The binder covered a surface of a GIY-YIG domain-containing protein from the Bacteroidota/Chlorobiota group, where β-strands lie beside a helix and neighbouring loops. The starting design was a 126-residue nanobody that met this surface with all three of its CDR loops.

Target sequence: MNTKKENRNAYGLMKFRKGVFQLRNKKSGKLYLQMSEDLEQAFNSDKFKLRTGLHPNKELQNDWAKSGSDNFEFSILDELKAEESSSGIKIKSELKEFLELHRNELIKKVFTLY

Starting nanobody: EVQLLESGGGLVQAGDSLRLSCAASGRTSSIYAMGWFRQAPGKEREFVAAIIWLSGNTYYADSVKGRFTISRDNAKNTVYLQMNSLKPEDTAIYYCAASDRPDTDYVYDEDFYAYWGQGTQVTVSS

The predicted pose of the binder on its target:
């Protein structure tokens, strides 16, 4: 019994692409960066928050409301290639570091971030 | 104003290995990704491999997967393409390309790459 449940959980977790996604304001070029353990669902989750006025980044929320969704582009900035044996806590820690690495690099390249 | 210079091309026999190099100069701090494309006579230029500069993540065309390896040397601003088990079908001009866009969704797309080298010929005889 535990083997079947453990296999399903491990199998499901190993299928998800993890990393950093971005939302780009097409007019200003300003970028919102965030980590996700499931990049394929990340845009839908953030789009829902923006559509309902509940996004935690107030500046992004304001720009979305003024410009509309057509002014924004979602894309994957980079993927975190975690080992299959990595724990969820280790993966979240690695994602936080991965996010900060990319934020710092984009700031060096003179991008403006939300 | 990134300049790319390929080297290492030549004539080899099927089954041989060859290593291409691409040295970047100029505003190399703007580079986000580098890759290789190839163009055989009478064919469209096609994607071969790419590497994300910051993470080291690599991407390959199916036709070369398992035979070619892209790698980088950050200190030298250089990428390499190690080509093993070469086939006559690998005969082409190989172009190095670089992108300054922070985006991995488009690494297979020629339009993603803003800077291009002049190319180096690889010829694989049977």
């Amino acid at each position: 019994m535990n083997t079947k449940k453990e296999n399903r959980n491990a199998y499901g977790l190993m299928k998800f692409r993890k990393g950093v996604f971005q939302l780009r304001n097409k007019k200003s070029g300003k970028l919102y960066l965030q980590m996700s353990e499931d990049l394929e669902q990340a845009f839908n989750s953030d789009k829902f928050k923006l559509r309902t006025g509940l996004h935690p980044n107030k500046e992004l929320q304001n720009d979305w409301a003024k410009s509309g969704s057509d002014n924004f582009e979602f894309s994957i900035l980079d993927e975190l290639k975690a080992e299959e044996s990595s724990s969820g806590i280790k993966i979240k820690s690695e994602l936080k570091e991965f996010l900060e690495l990319h934020r710092n690099e984009l700031i060096k390249k003179v991008f403006t971030l939300y | 104003e990134v300049q790319l210079l390929e080297s290492g091309g030549g004539l080899v026999q099927a089954g041989d290995s060859l290593r291409l190099s691409c040295a970047a100069s100029g505003r190399t701090s703007s580079i986000y990704a580098m890759g290789w494309f190839r163009q055989a006579p009478g064919k469209e230029r096609e994607f071969v491999a790419a590497i994300i500069w910051l993470s080291g993540n690599t991407y390959y065309a199916d036709s070369v997967k398992g035979r070619f390896t892209i790698s980088r040397d950050n200190a030298k601003n250089t990428v390499y393409l190690q080509m093993n088990s070469l086939k006559p079908e690998d005969t082409a001009i190989y172009y190095c390309a670089a992108s300054d866009r922070p985006d991995t969704d488009y690494v297979y797309d020629e339009d993603f790459y803003a800077y291009w080298g002049q190319g180096t010929q690889v010829t694989v005889s049977s």

All structures and binding effects were evaluated in silico, and none was measured. Residues are numbered sequentially along each chain, not by an antibody scheme. Substitutions always refer to the nanobody, and each mutant was built from and compared with the reference, the best design up to that point.

## Mutant 1

Y32N + N57V ranked far lower than the starting design. In CDR1, Y32 had packed against and hydrogen-bonded to target L77 (through its backbone) and H102. In CDR2, N57 had hydrogen-bonded to target D78 and the E79 backbone. Asparagine lacks tyrosine's reach and valine has no polar side-chain group, but the mutant had no reliable pose to show which mattered.

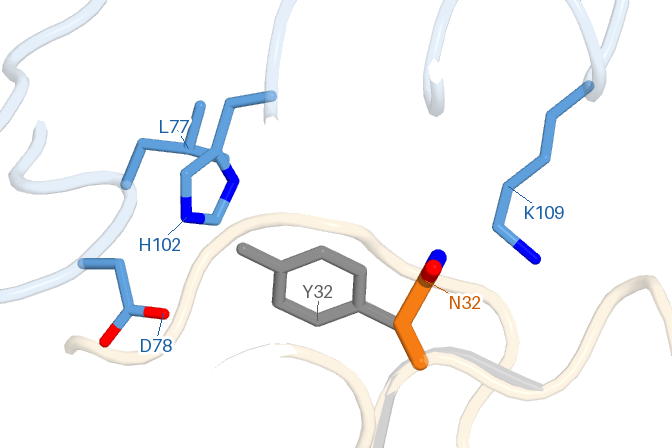
Y32N overlaid on the reference pose near target L77, D78, H102 and K109, with the old side chain gray, the new one orange and target residues blue. Dashes in these pictures mark polar contacts in a single prediction; a bond that most other predictions lack is treated as absent in the text.

## Mutant 2

S29W + Y32Q, both in CDR1, ranked about level with the reference, which was retained. W29 kept the hydrogen bond to target K109, a backbone interaction that needs no particular side chain. Q32 only grazed target L77 and K109, and CDR3 lost contacts with target Q22 and F111. These losses did not explain the unchanged rank, but Y32 appeared replaceable in this combination.

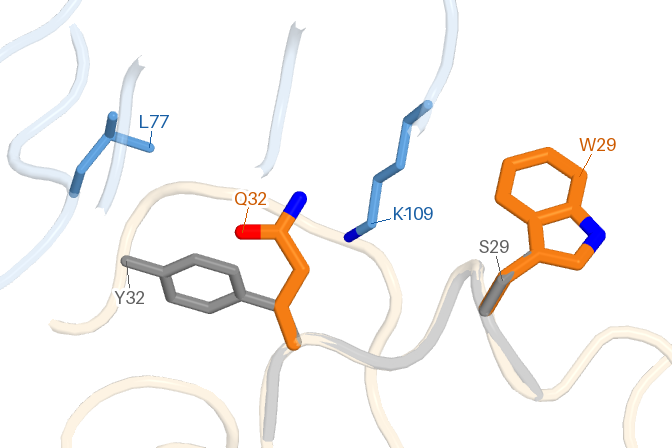
Y32Q and S29W near target L77 and K109, with the old binder overlaid on the new pose.

## Mutant 3

I52L + S55N, in CDR2, was predicted to diminish binding greatly. I52 had only brushed target D78, whereas S55 had hydrogen-bonded to it and packed against target F98. No dependable complex emerged. The larger asparagine may have fitted poorly there, although leucine's different branching could also have contributed.

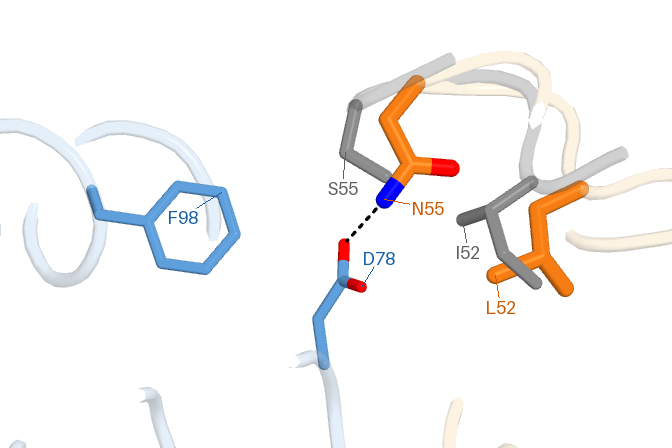
S55N and I52L near target D78 and F98.

## Mutant 4

Y32L + L54D + D105N was a far poorer predicted binder, and its placement was uncertain. L54, in CDR2, had rested on target helix residues L101, H102 and E105, so aspartate would have put a negative charge near a hydrophobic side chain and another acid. The mutant also removed the Y32 ring and neutralized D105, a CDR3 residue lying against target S75 and I76.

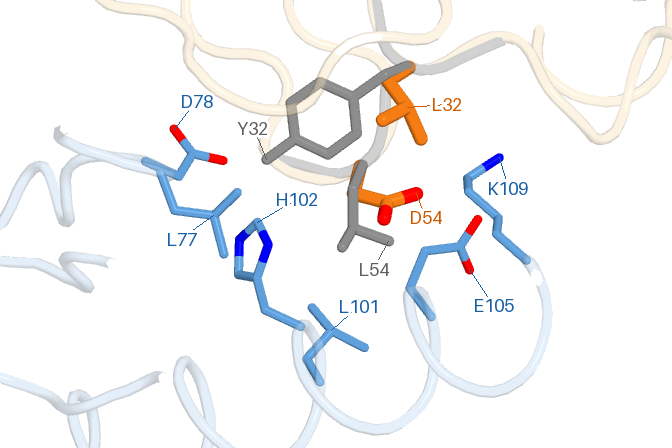
Y32L and L54D overlaid on the reference pose near target L77, H102 and E105.

## Mutant 5

Y32R + S55T + P102Y underperformed badly in silico. P102, in CDR3, had packed against target L106 and F111 while its backbone hydrogen-bonded to target Q22. The substitutions added bulk there, a branch beside target D78 and a charge beside target L77. With no trustworthy pose, their effects could not be separated.

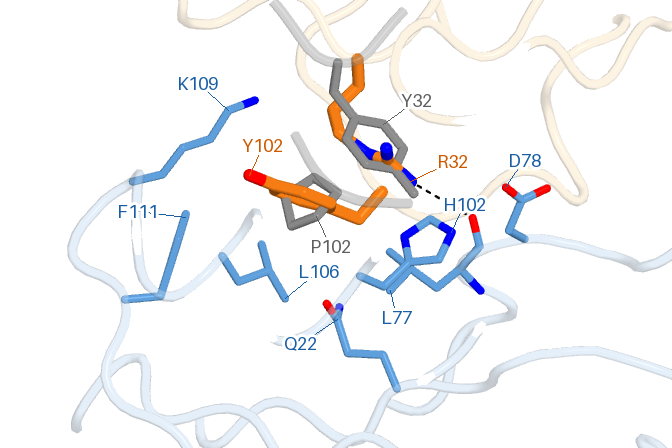
P102Y and Y32R near target Q22, L77, H102, L106 and F111.

## Mutant 6

S55F + T104Q ranked far lower and yielded no convincing complex. Phenylalanine could not supply the S55 hydroxyl that suited target D78. In CDR3, T104 had paired backbone to backbone with target I76, and glutamine lacks the β-branching that favors such strand-like geometry. Either change might have been responsible.

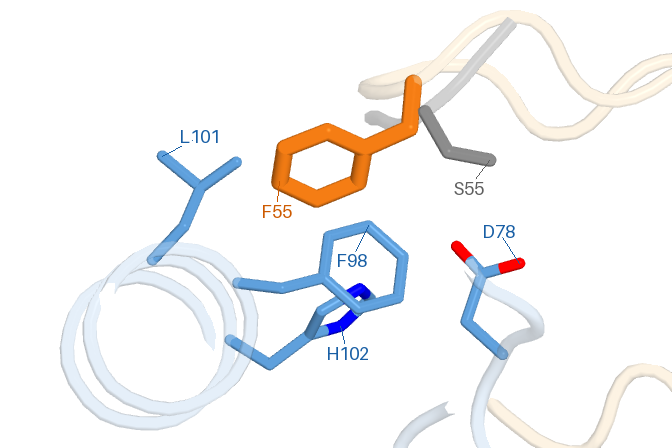
S55F overlaid on the reference pose near target D78, F98, L101 and H102.

## Mutant 7

D105M + D109E, both in CDR3, was predicted to boost binding and became the reference. M105 still packed against target S75 and I76 but gave up the aspartate's hydrogen bond to the I76 backbone. Position 109 made no stable target contact before or after. Methionine may have suited the hydrophobic I76, though the contacts did not clearly account for the gain.

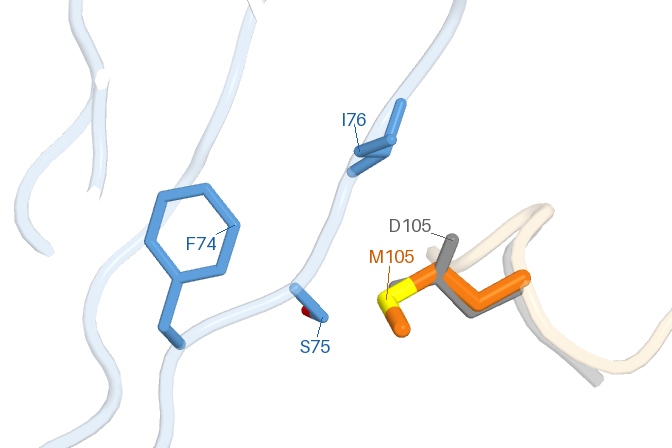
D105M beside target F74, S75 and I76.

## Mutant 8

P102H + T104V + M105D ranked far higher and replaced the reference, carrying E109 forward. The binder's H102 hydrogen-bonded to target Q22, packed against target Q22, L77 and F111, and made a backbone hydrogen bond to target S75. Its polar ring plausibly suited this partly polar, partly hydrophobic site.

V104 lost threonine's hydroxyl bond but kept the backbone pairing with target I76 and packed against that residue. The restored D105 now formed a salt bridge with target R17, while D103 traded its hydrogen bond to target S75 for packing. The gain belonged to the three CDR3 substitutions together.

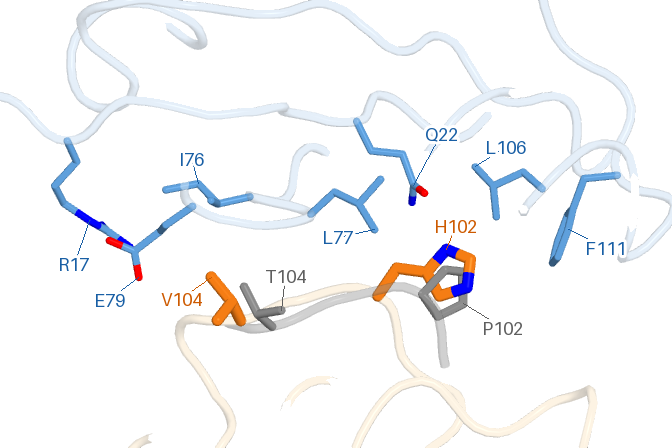
P102H and T104V among target R17, Q22, I76, L77, L106 and F111.

## Mutant 9

I31E + N57R + D105W was a much poorer predicted binder than the new reference. I31, in CDR1, had made a backbone hydrogen bond to target K109. Arginine at 57 would have brought a positive charge near target K81, and tryptophan could not retain the salt bridge to target R17. These explanations remained tentative because the pose was unresolved.

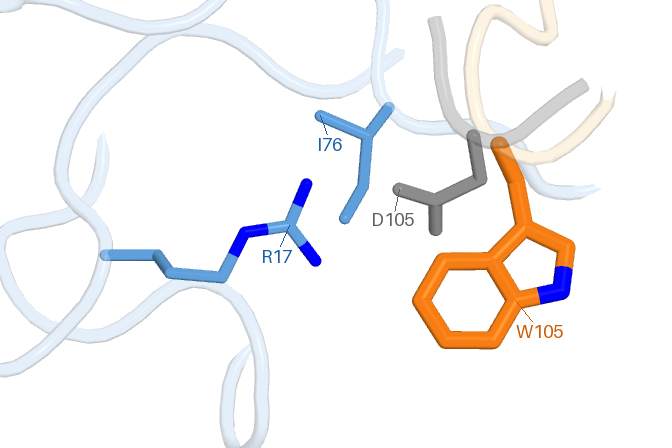
D105W overlaid on the reference pose near target R17 and I76.

## Mutant 10

I52F + D105N was predicted to diminish binding sharply. F52 made only glancing contact with target L77 and D78. N105 reduced the salt bridge with target R17 to a hydrogen bond, and the binder's H102 lost its bond to target Q22. Since asparagine nearly matches aspartate in shape, charge probably mattered in this CDR3, although F52 may have shared the cost.

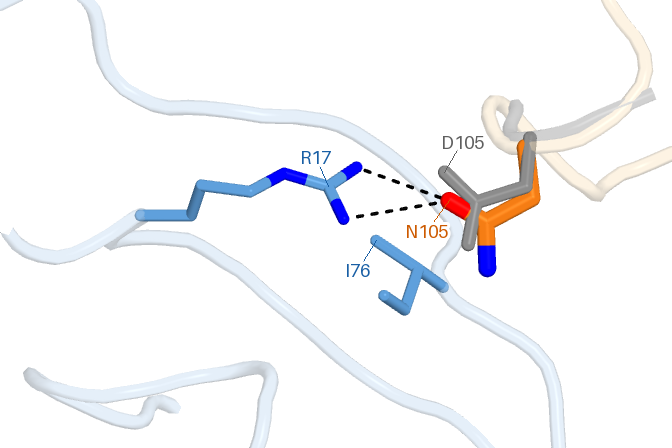
D105N beside target R17 and I76.

## Mutant 11

I52M + N57I underperformed by a wide margin in silico. M52 gained packing against target D78. I57 still lay against target K81 but could not reproduce the asparagine's hydrogen bonds to target D78 and E79. Contacts from I31 to target K109 and from the binder's H102 to target F111 also disappeared. Added packing seemed a poor exchange for polar bonds along this acidic stretch.

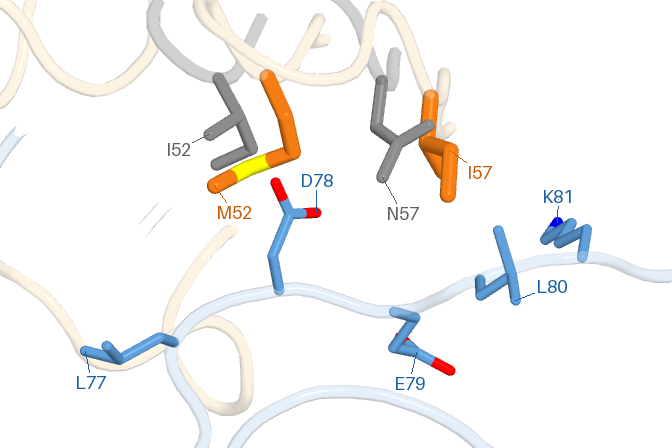
N57I and I52M along target L77 to K81.

## Mutant 12

Y32F + I52H + H102Y ranked lower. Lacking a hydroxyl, F32 lost the bond to the target L77 backbone and packed against target L106 and K109 instead. H52 gained hydrogen bonds to that backbone and to target D78. Y102 kept only the packing on target L77, losing target Q22, S75 and F111. The new CDR2 bonds apparently did not offset these losses.

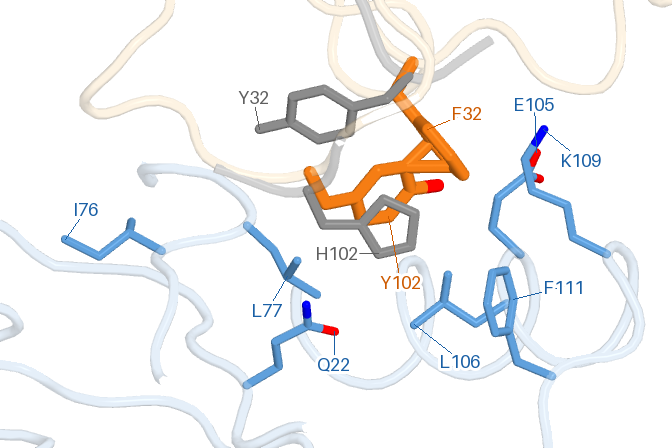
H102Y and Y32F near target Q22, L77, L106, K109 and F111.

## Mutant 13

L54Y + D105E was a far poorer predicted binder, for which no reliable pose was found. Tyrosine may have been too bulky for leucine's seat on the target helix. Glutamate preserved the charge facing target R17 but extended it by a methylene group, which could have disturbed the salt bridge.

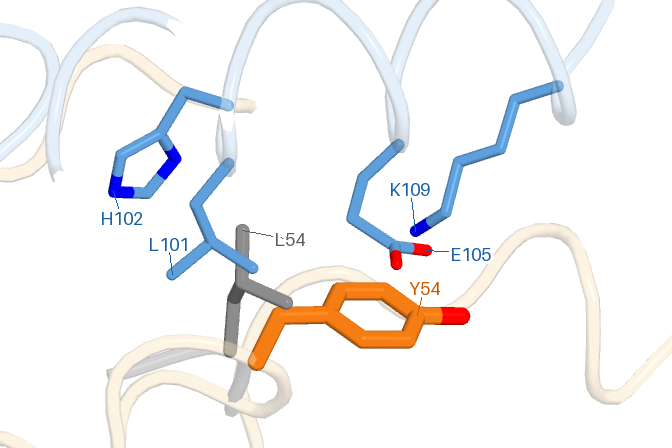
L54Y near target L101, H102, E105 and K109.

## Mutant 14

Y32M + V104K ranked much lower and could not be placed with confidence. Methionine lacked the hydroxyl with which Y32 had reached the target L77 backbone. Lysine replaced a compact, branched residue against target I76 with a long, charged one, possibly unsettling the backbone pairing.

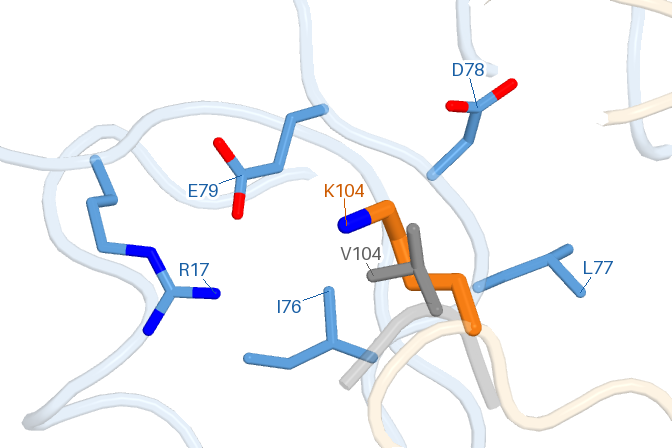
V104K near target R17, I76, L77, D78 and E79.

## Mutant 15

L54H + D105W was predicted to diminish binding severely. H54 left target L101 and H102 to hydrogen-bond with target E105 and K109. W105 packed against target R17, L39, E40, I76 and E79 and hydrogen-bonded to E79, while V104 gained packing on target L77 and D78. This broader contact presumably could not replace the salt bridge and the hydrophobic fit on the helix.

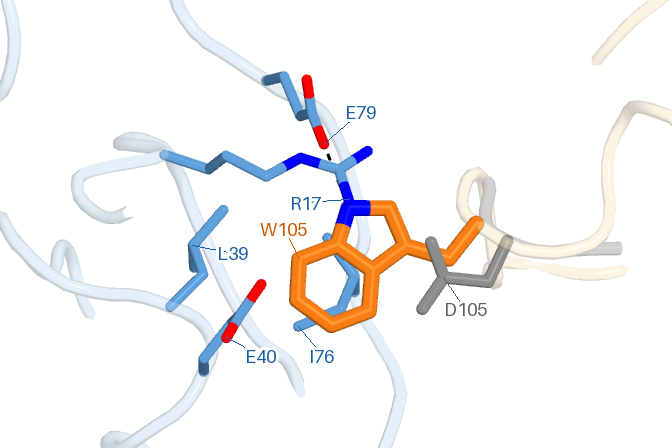
D105W among target R17, L39, E40, I76 and E79.

## Mutant 16

S30Q + H102L underperformed in silico. In CDR1, S30 had only skimmed target K109, and Q30 made no lasting contact. L102 retained packing on target L77 but lost target Q22, S75 and F111, just as tyrosine had. The repeated pattern suggested that histidine offered more here than hydrophobic bulk.

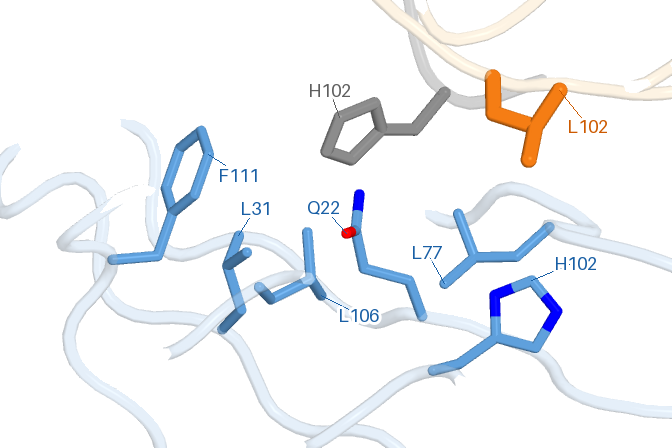
H102L near target Q22, L31, L77, H102, L106 and F111.

## Mutant 17

I31F + L54I was a better predicted binder and became the reference. I54 kept leucine's packing on target L101, H102 and E105. F31 only grazed target K109, and the backbone hydrogen bond to that lysine passed from position 31 to S30. The binder's H102 also gained packing against target L106. A subtle improvement in fit seemed likely, but neither substitution was tested alone.

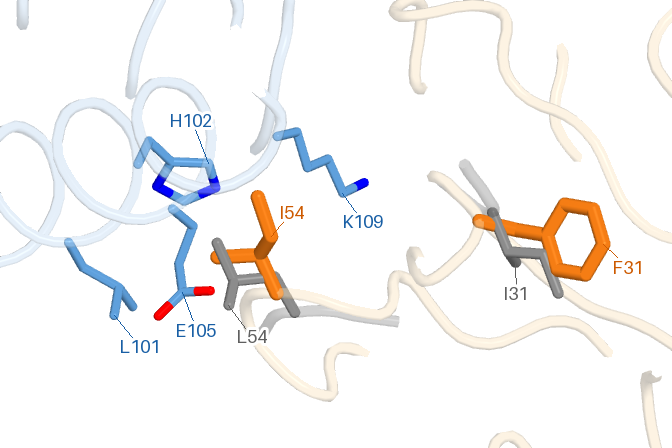
L54I and I31F near target L101, H102, E105 and K109.

## Mutant 18

S30N + F31Y + S55P ranked far lower, with no credible pose. The CDR1 substitutions altered the segment beside target K109, where the S30 backbone had bonded. Proline removed the hydroxyl facing target D78 and would have constrained the CDR2 backbone, making it a plausible but unproven cause.

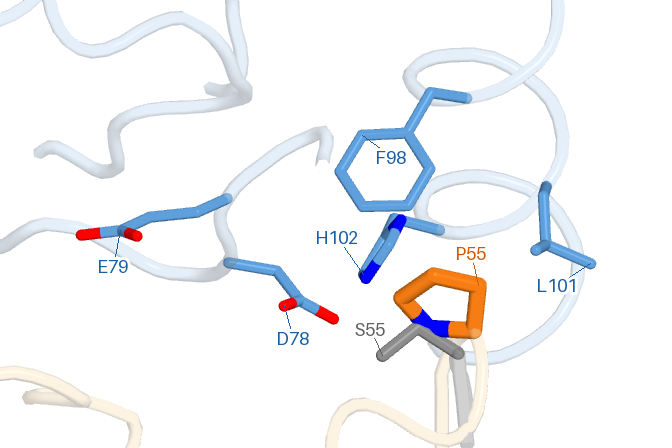
S55P overlaid on the reference pose near target D78, E79, F98, L101 and H102.

## The final design and the target's preferences

Mutant 17 was the best design overall. It differed from the start by I31F + L54I + P102H + T104V + D109E, ranked far higher, and had a confidently predicted interface.

Final nanobody: EVQLLESGGGLVQAGDSLRLSCAASGRTSSFYAMGWFRQAPGKEREFVAAIIWISGNTYYADSVKGRFTISRDNAKNTVYLQMNSLKPEDTAIYYCAASDRHDVDYVYEEDFYAYWGQGTQVTVSS

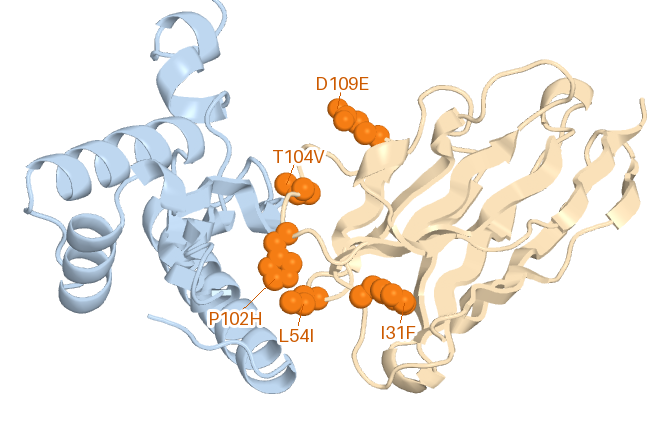
The whole final complex, with the target pale blue, the binder pale orange and side chains that differ from the start as orange spheres.

In CDR3, the predictions favored histidine at 102, bonding to target Q22 while packing against target L77, L106 and F111. They also favored a compact, β-branched residue at 104, paired with the target I76 backbone. Alongside H102 and V104, aspartate was preferred at 105 for its salt bridge to target R17, despite the like charge of nearby target E79. Methionine had been accommodated there only in the earlier loop.

In CDR2, the predictions favored a branched aliphatic residue at 54 against the target helix, and small polar residues, S55 and N57, bonding to target D78. In CDR1, the best design used a backbone bond to target K109 and kept Y32 against target L77, although glutamine at 32 was tolerated with S29W.

The predictions argued against charged or aromatic residues at 54, tyrosine or leucine at 102, long side chains at 104, and replacing I52, S55 or N57, with the caveat that every substitution was tested in combination. Extra contacts were generally not favored when they came at the expense of well-matched hydrogen bonds or the salt bridge.